The site on this flavodoxin domain protein from Rhodobacterales posed a mixed chemical problem. Hydrophobic side chains lay among charged ones across helices, strands and loops, so a binder had to cover greasy surface without stranding polar groups away from water.

Target sequence: MKGAIYFISKYGSTAQYANWIGNASGLPVRCVNNSNVDPMAYDFLVIASPVVFGKLLIGEWVKDNLAAIDGKPVIMVTVSGPQLDPDLDTWLGDSLPPELVSRMKHIALRGRRVFRNLTWYDRLMLRVEAMRARDQSARKEKLEDFDFVDKSCIYPVENLAREMQLSKAAHPHILS

Starting nanobody (VHH): EVQLVESGGGLVQAGGSLRLSCVASGIIFSLFHMAWYRQPPGNERDWVATIYAGIKKYADSVKGRFTVSRDNAKNTLYLQMNSLEPEDTATYYCWDKTFDIWGQGTLVTVSS

Modelled complex:
Amino acid sequence: MKGAIYFISKYGSTAQYANWIGNASGLPVRCVNNSNVDPMAYDFLVIASPVVFGKLLIGEWVKDNLAAIDGKPVIMVTVSGPQLDPDLDTWLGDSLPPELVSRMKHIALRGRRVFRNLTWYDRLMLRVEAMRARDQSARKEKLEDFDFVDKSCIYPVENLAREMQLSKAAHPHILS
Amino acid sequence: EVQLVESGGGLVQAGGSLRLSCVASGIIFSLFHMAWYRQPPGNERDWVATIYAGIKKYADSVKGRFTVSRDNAKNTLYLQMNSLEPEDTATYYCWDKTFDIWGQGTLVTVSS
Repeated sequence: MKGAIYFISKYGSTAQYANWIGNASGLPVRCVNNSNVDPMAYDFLVIASPVVFGKLLIGEWVKDNLAAIDGKPVIMVTVSGPQLDPDLDTWLGDSLPPELVSRMKHIALRGRRVFRNLTWYDRLMLRVEAMRARDQSARKEKLEDFDFVDKSCIYPVENLAREMQLSKAAHPHILS
Repeated sequence: EVQLVESGGGLVQAGGSLRLSCVASGIIFSLFHMAWYRQPPGNERDWVATIYAGIKKYADSVKGRFTVSRDNAKNTLYLQMNSLEPEDTATYYCWDKTFDIWGQGTLVTVSS
């Protein structure tokens, strides 16, 4: 099957992962903010987005392009903090159409934060969330810089994409 | 590379309770779509429960007695089994839809 990577990136980690996956898989890499190539042109999609304050940033683009995405295999790649948030599943369900959520494959990757590079609003929101922390150690962790961006972590996405590339485009109809 | 390991099986009397765990290891950052299956002795593998995006679905035979849950921080899927019946005797498997991977299974025996 013929596929592509569509991504949105706020601070660079998601773009870095998208480019690594594209180089490894041979898939074209398209930023949703500056690409006009309709996803309809592809048989399967890799969709990559950061999770920012419980929201998947690519969610609106997915809703706006649902007709082109509908019925296609999707590998959803999320980029977030150093640990899997216990609410990540709920955030995916809240950010994305239910039909896509029920059929997509999901890989969560860890990103990078350089606090001084954040917008003033994102710094403020992190400070607000830090005030909810139970103790001083947890508060420090919420404001701490981290870099867990790791090229080796793309391997599961590469494997899924390769399986889809080798699959025949025999899904023009869905019989159950 | 990616492995699922079930635990928590054993022998329990009818009416008892048991909690199964399924721990994911390897390079897995989310187990988004997961399910429990069971294989009674000498029978086919039957679907028990599914969890995805906070949605939980159950086979009619276990509805109201079994509860599936997940702890993403621990990469662990759970099956809480209450009001166990001898017909629940089976090897229980966890399954990950993303990689189409099965665990080795954990045996649950319910005595009358």

All structures and binding effects were computed, and none was measured. Residues are numbered sequentially along each chain, not by an antibody scheme. Mutations always refer to the binder, and each variant was compared with its parent, the best design up to that point.

## S30F/A53K

The complex bearing S30F/A53K was predicted to be far looser than the parent's. In CDR1, S30 had hydrogen-bonded to target H106, while A53 in CDR2 had grazed target D89, G93 and V101. The variant could not be placed reliably. Either larger side chain might have crowded the interface, but their effects were not separated.

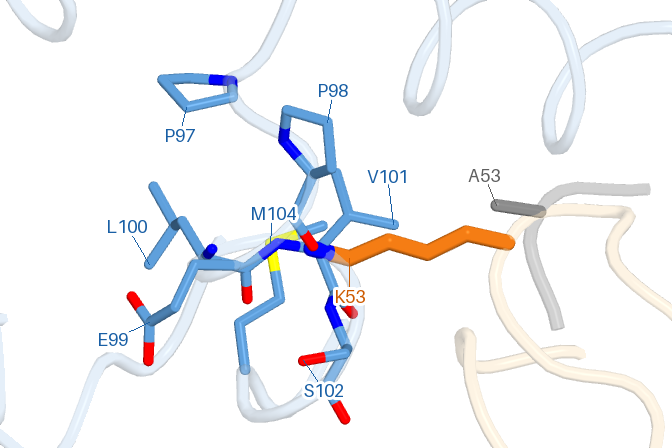
A53K, with the variant laid onto the earlier design's pose near target V101, S102 and M104; close-ups show old side chains gray, new ones orange and target residues blue. Each close-up shows one of several predicted models, with close polar atoms joined by dashes; a bond that most other predictions lack is treated as absent in the text.

## Y52L

Y52L reduced predicted binding. The CDR2 tyrosine had rested against target V101 and S102, and the leucine variant had no dependable pose. A broad, flat ring may have covered this helical surface better than a shorter, branched chain.

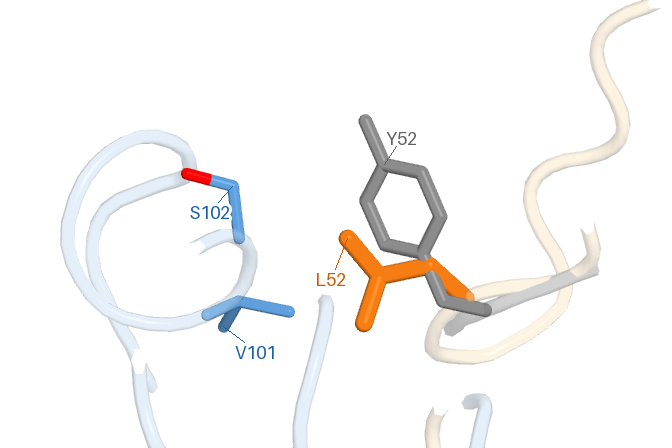
Y52L beside target V101 and S102.

## T98A

Introducing T98A lowered the predicted affinity. T98 in CDR3 had packed against target K105 and hydrogen-bonded to it through the binder's backbone. The variant's placement was uncertain, but since alanine retains that backbone, the threonine side chain probably mattered.

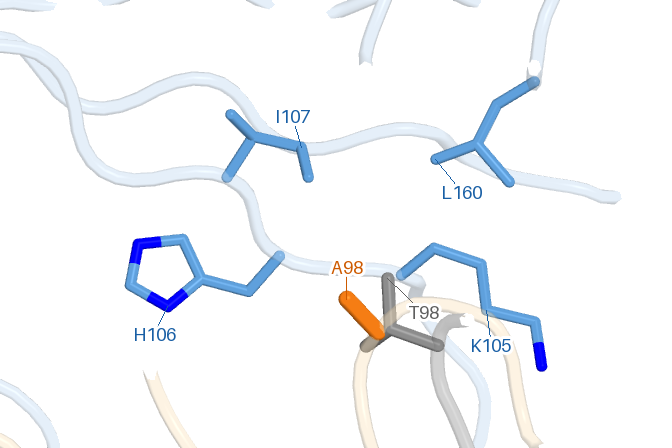
T98A near target K105, H106 and I107.

## F99A

With F99A, modelled engagement with the target faded, and the starting design remained the parent. The CDR3 phenylalanine had covered a hydrophobic patch formed by target I107, P156 and L160. No reliable pose emerged for alanine, whose methyl group was presumably too small to substitute.

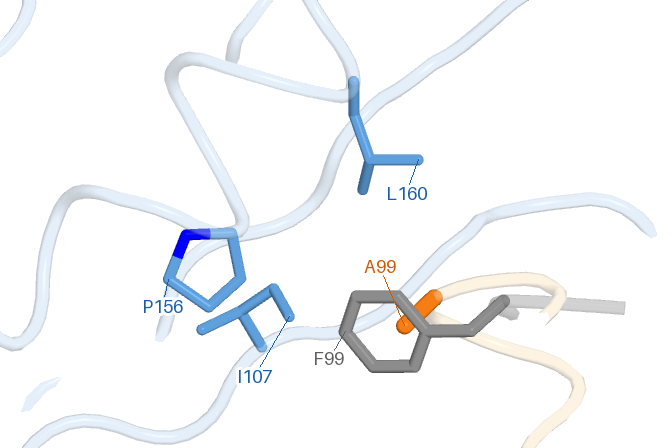
F99A facing target I107, P156 and L160.

## F29T/K97N

Computationally, F29T/K97N bound far more favorably and became the parent. In CDR1, F29 had lain against target A108, L109, R110 and C153, whereas T29 touched target I107. In CDR3, K97 had hydrogen-bonded to the backbone of target S102; N97 instead bonded to the backbone of target M104 and, through its own backbone, to target K105.

Binder N72 and T98 gained hydrogen bonds to the backbones of target P86 and H106, respectively, while binder F99 left target P156 and L160. The binder may have settled closer along the target strand, though neither mutation could be credited alone.

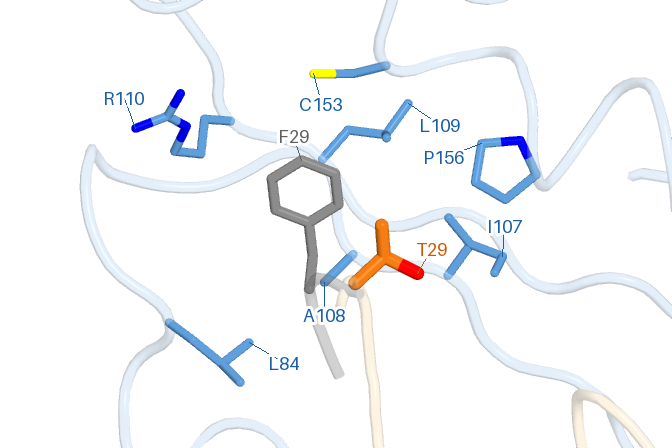
F29T among target I107, A108, L109, R110 and C153.

## I55Q

The I55Q variant was expected to bind less strongly than the parent. Neither residue at this CDR2 position made lasting contact with the target, and binder F99 even regained target P156. The contacts did not explain the loss.

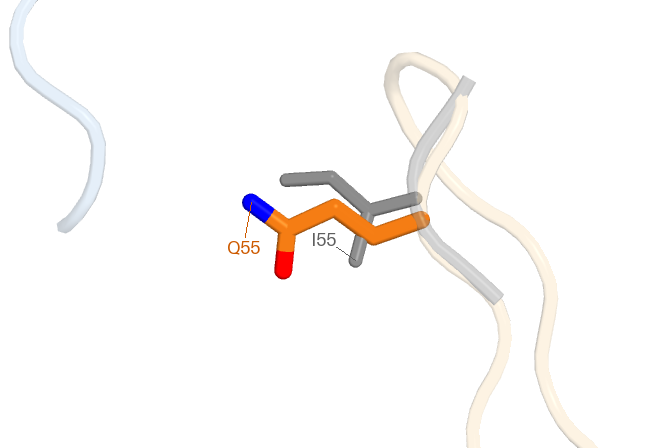
I55Q, with no target residue close enough to be drawn.

## N97R

N97R gave a looser predicted complex. Arginine packed against target R103 and hydrogen-bonded to the backbones of target R103 and M104, and binder F99 regained target P156. However, position 97 lost its backbone bond to target K105, binder F32 left target D89, and the bonds recently gained by binder N72 and T98 disappeared. Accommodating a long cation near target R103 and K105 may have shifted the binder.

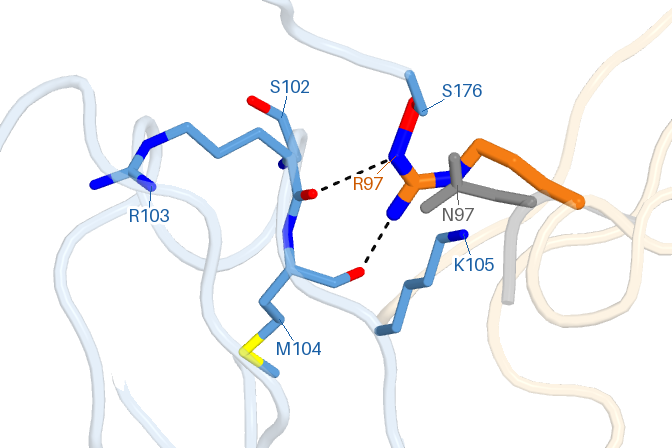
N97R beside target R103, M104 and K105.

## N97Y/T98H

N97Y/T98H sharply reduced predicted binding. The parent's N97 and T98 had hydrogen-bonded along target M104, K105 and H106, and the variant had no trustworthy pose. Adjacent rings might have obstructed that close approach, although either mutation could have been responsible.

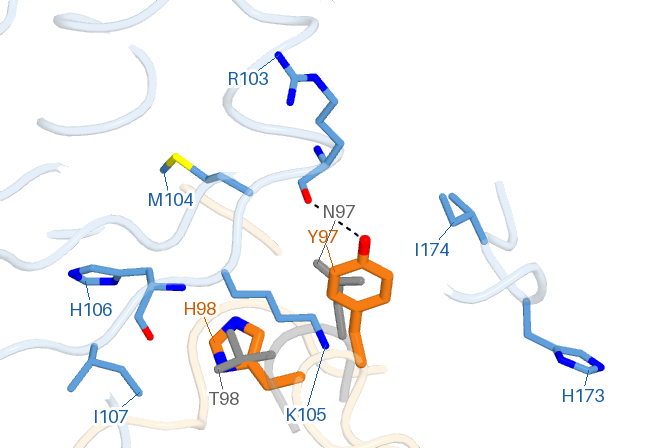
N97Y/T98H near target R103, M104, K105 and H106.

## Y52G/N97D

Introducing Y52G/N97D greatly lowered the predicted affinity and left the pose unresolved. Glycine removed the ring that had covered target V101 and S102. Aspartate, unlike asparagine, could not donate a side-chain hydrogen bond to the backbone of target M104. Both were plausible, unseparated causes.

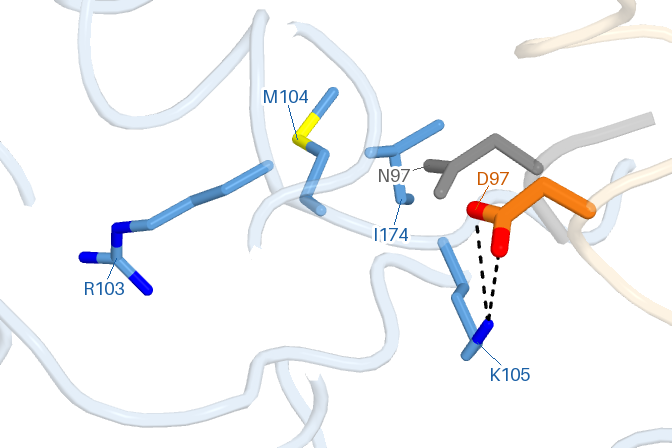
N97D near target R103, M104 and K105.

## S30I

With S30I, modelled engagement strengthened, and the mutation was carried forward. Serine's hydrogen bond to target H106 gave way to isoleucine packing against target L84, while binder F99 recovered target P156. Burying hydrophobic surface apparently outweighed the lost polar contact. This did not establish whether the earlier phenylalanine would have fitted on its own.

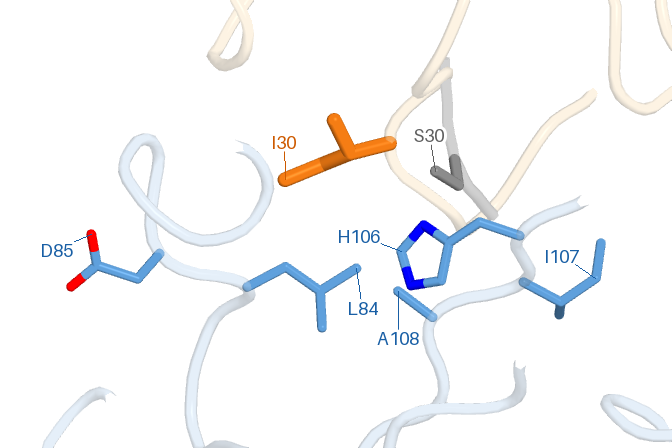
S30I near target L84 and H106.

## F32N/Y52H

Computationally, F32N/Y52H bound far less favorably than the parent. F32 in CDR1 had nestled among target D89, L92, V101, M104 and H106, with binder Y52 also covering target V101. The variant could not be positioned with confidence. Smaller, more polar residues probably suited this largely hydrophobic region poorly, though the share due to each was unknown.

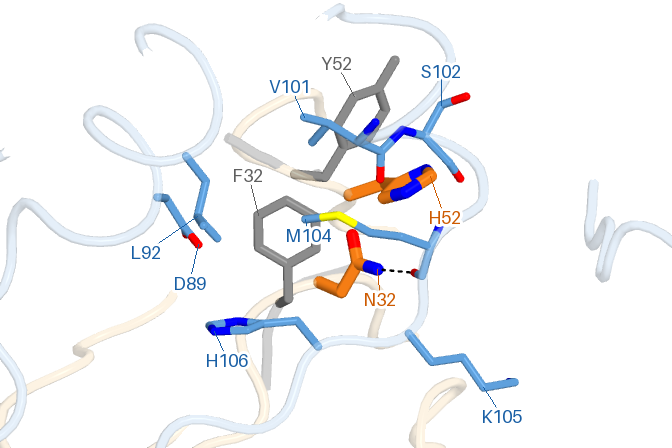
F32N/Y52H near target D89, L92, V101, M104 and H106.

## Y52L on the S30I parent

In this background, the Y52L variant was expected to bind much less strongly. Leucine still touched target V101 and S102, but binder T98 lost its packing against target K105. Reaching the same residues was evidently not enough, again suggesting that the tyrosine's shape helped seat the binder.

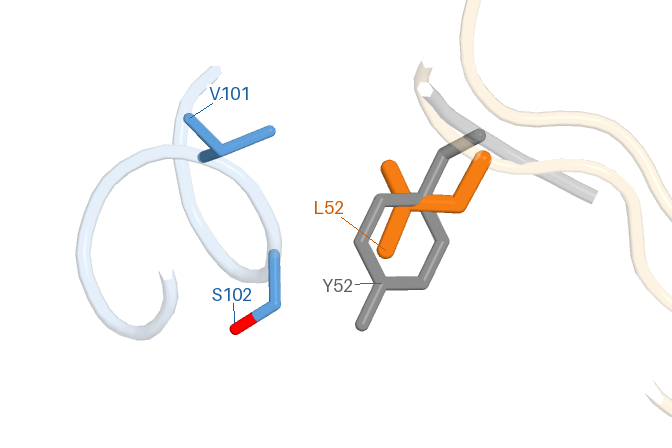
Y52L next to target V101 and S102.

## N97L

The complex bearing N97L was predicted to be tighter, making this variant the parent. Leucine gave up the hydrogen bond to the backbone of target M104, kept its own backbone bond to target K105, and packed against target R103. An arginine's hydrocarbon stem offers nonpolar surface, which leucine plausibly used without the charge and length that N97R had brought.

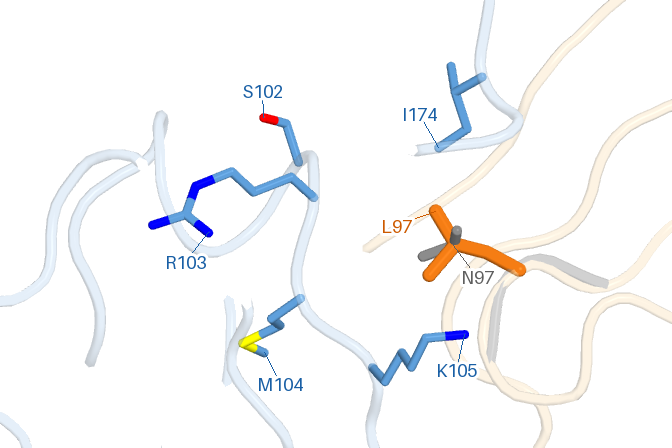
N97L beside target R103, M104 and K105.

## T98D

T98D greatly reduced predicted binding. Aspartate kept the packing and backbone bond with target K105 but lost the hydrogen bond to the backbone of target H106. Binder L97 also lost its bond to target K105, and new bonds from binder H33 to the backbones of target V101 and M104 did not compensate. Together with T98A, this suggested a need for threonine's hydroxyl or branched shape.

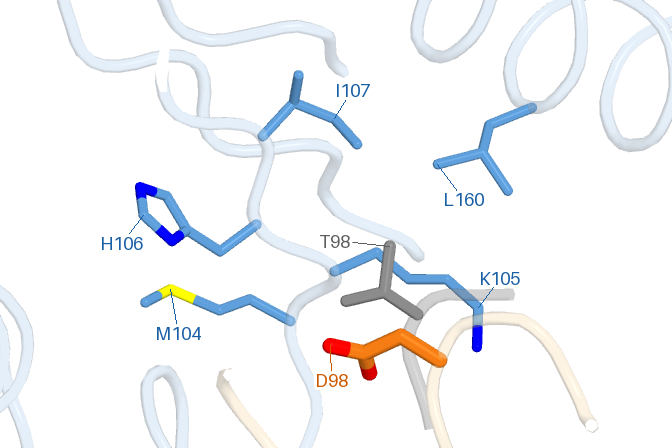
T98D beside target K105 and H106.

## I28K

Introducing I28K left the predicted affinity about the same, so the parent stayed. In CDR1, I28 had packed against target C153, whereas lysine only brushed it and target L84, A108, D150 and S152. The position seemed peripheral enough to tolerate a charge.

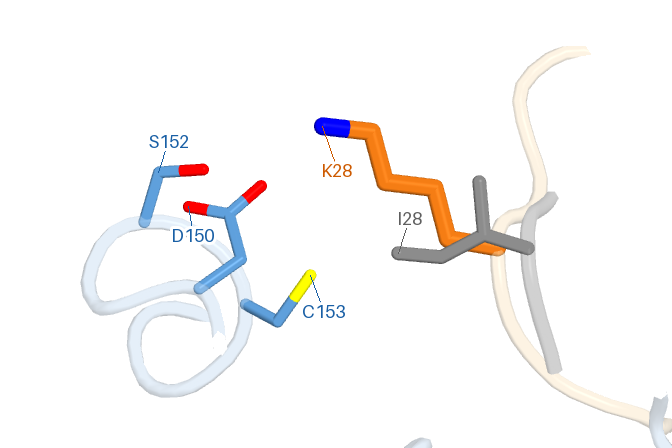
I28K near target D150, S152 and C153.

## G54P

With G54P, modelled engagement fell steeply. The CDR2 glycine had skimmed target D89, and proline skimmed target G93 instead. Binder A53 came to rest on target D89, while binder I28 left target C153. Proline's restricted backbone may have reshaped the loop and tilted the binder.

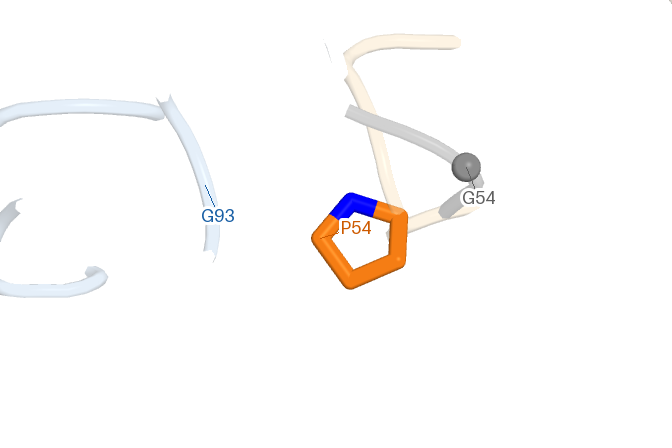
G54P near target G93.

## F99E

Computationally, F99E bound far less favorably. Phenylalanine had packed against target I107 and P156, whereas glutamate scarcely reached the proline. A carboxylate is costly to remove from water, and this result, like F99A, pointed to a need for hydrophobic bulk.

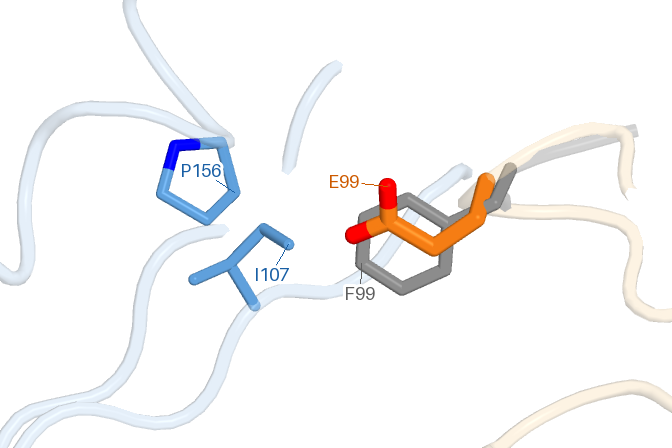
F99E facing target I107 and P156.

## A53G/K57E

The A53G/K57E variant was expected to bind less strongly and was not kept. Like alanine, G53 only grazed target D89, T90, G93 and V101, and neither residue at CDR2 position 57 held a steady contact. The contacts left the loss unexplained; added flexibility and reversed charge were both possibilities.

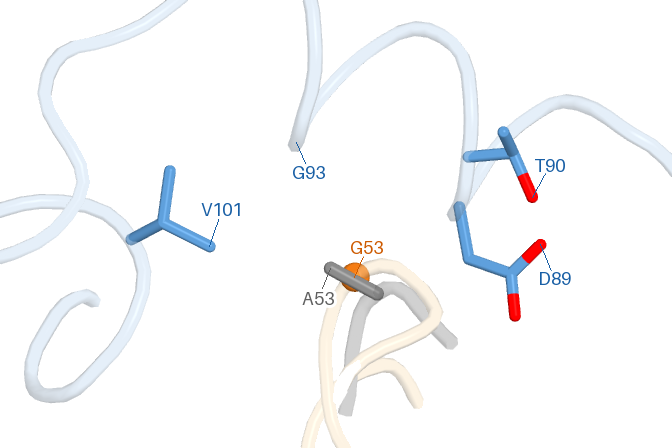
A53G near target D89, T90, G93 and V101.

## The resulting design

The best design carried F29T/S30I/K97L, with position 97 reached by way of asparagine. It was predicted to bind far better than the starting nanobody, and its interface was modelled with confidence.

Final sequence: EVQLVESGGGLVQAGGSLRLSCVASGIITILFHMAWYRQPPGNERDWVATIYAGIKKYADSVKGRFTVSRDNAKNTLYLQMNSLEPEDTATYYCWDLTFDIWGQGTLVTVSS

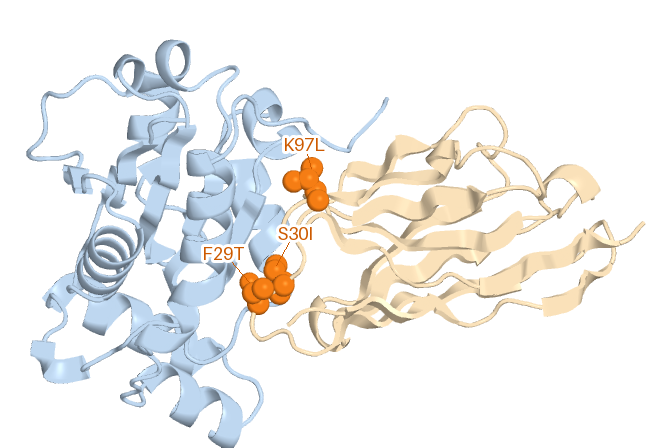
The whole final complex, with the target pale blue, the binder pale orange and side chains that differ from the start as orange spheres.

In the final model, binder T29 packed against target A108 and hydrogen-bonded to its backbone. Binder H33 and N72 bonded to the backbones of target S102 and P86, respectively. Binder W47 touched target S176, and binder W95 and D100 met target H173, though none of these last five binder positions was varied.

The predictions favored a CDR3 lying closely along the target strand at K105 to I107. That meant leucine at binder position 97 against target R103, threonine at 98 bonding to target K105 and H106, and phenylalanine at 99 covering target I107 and P156. They also favored isoleucine at binder position 30 against target L84 and L88, and tyrosine at 52 over target V101 and S102. Binder F32 appeared worth preserving for its broad packing, although it was never changed alone, and T29 likewise was supported only as part of a pair.

The predictions disfavored arginine at binder position 97, acidic residues or alanine at 98 and 99, leucine at 52 and proline at 54. Binder position 28 tolerated lysine, but the loss with I55Q cautioned against assuming that a residue without target contacts was free to change.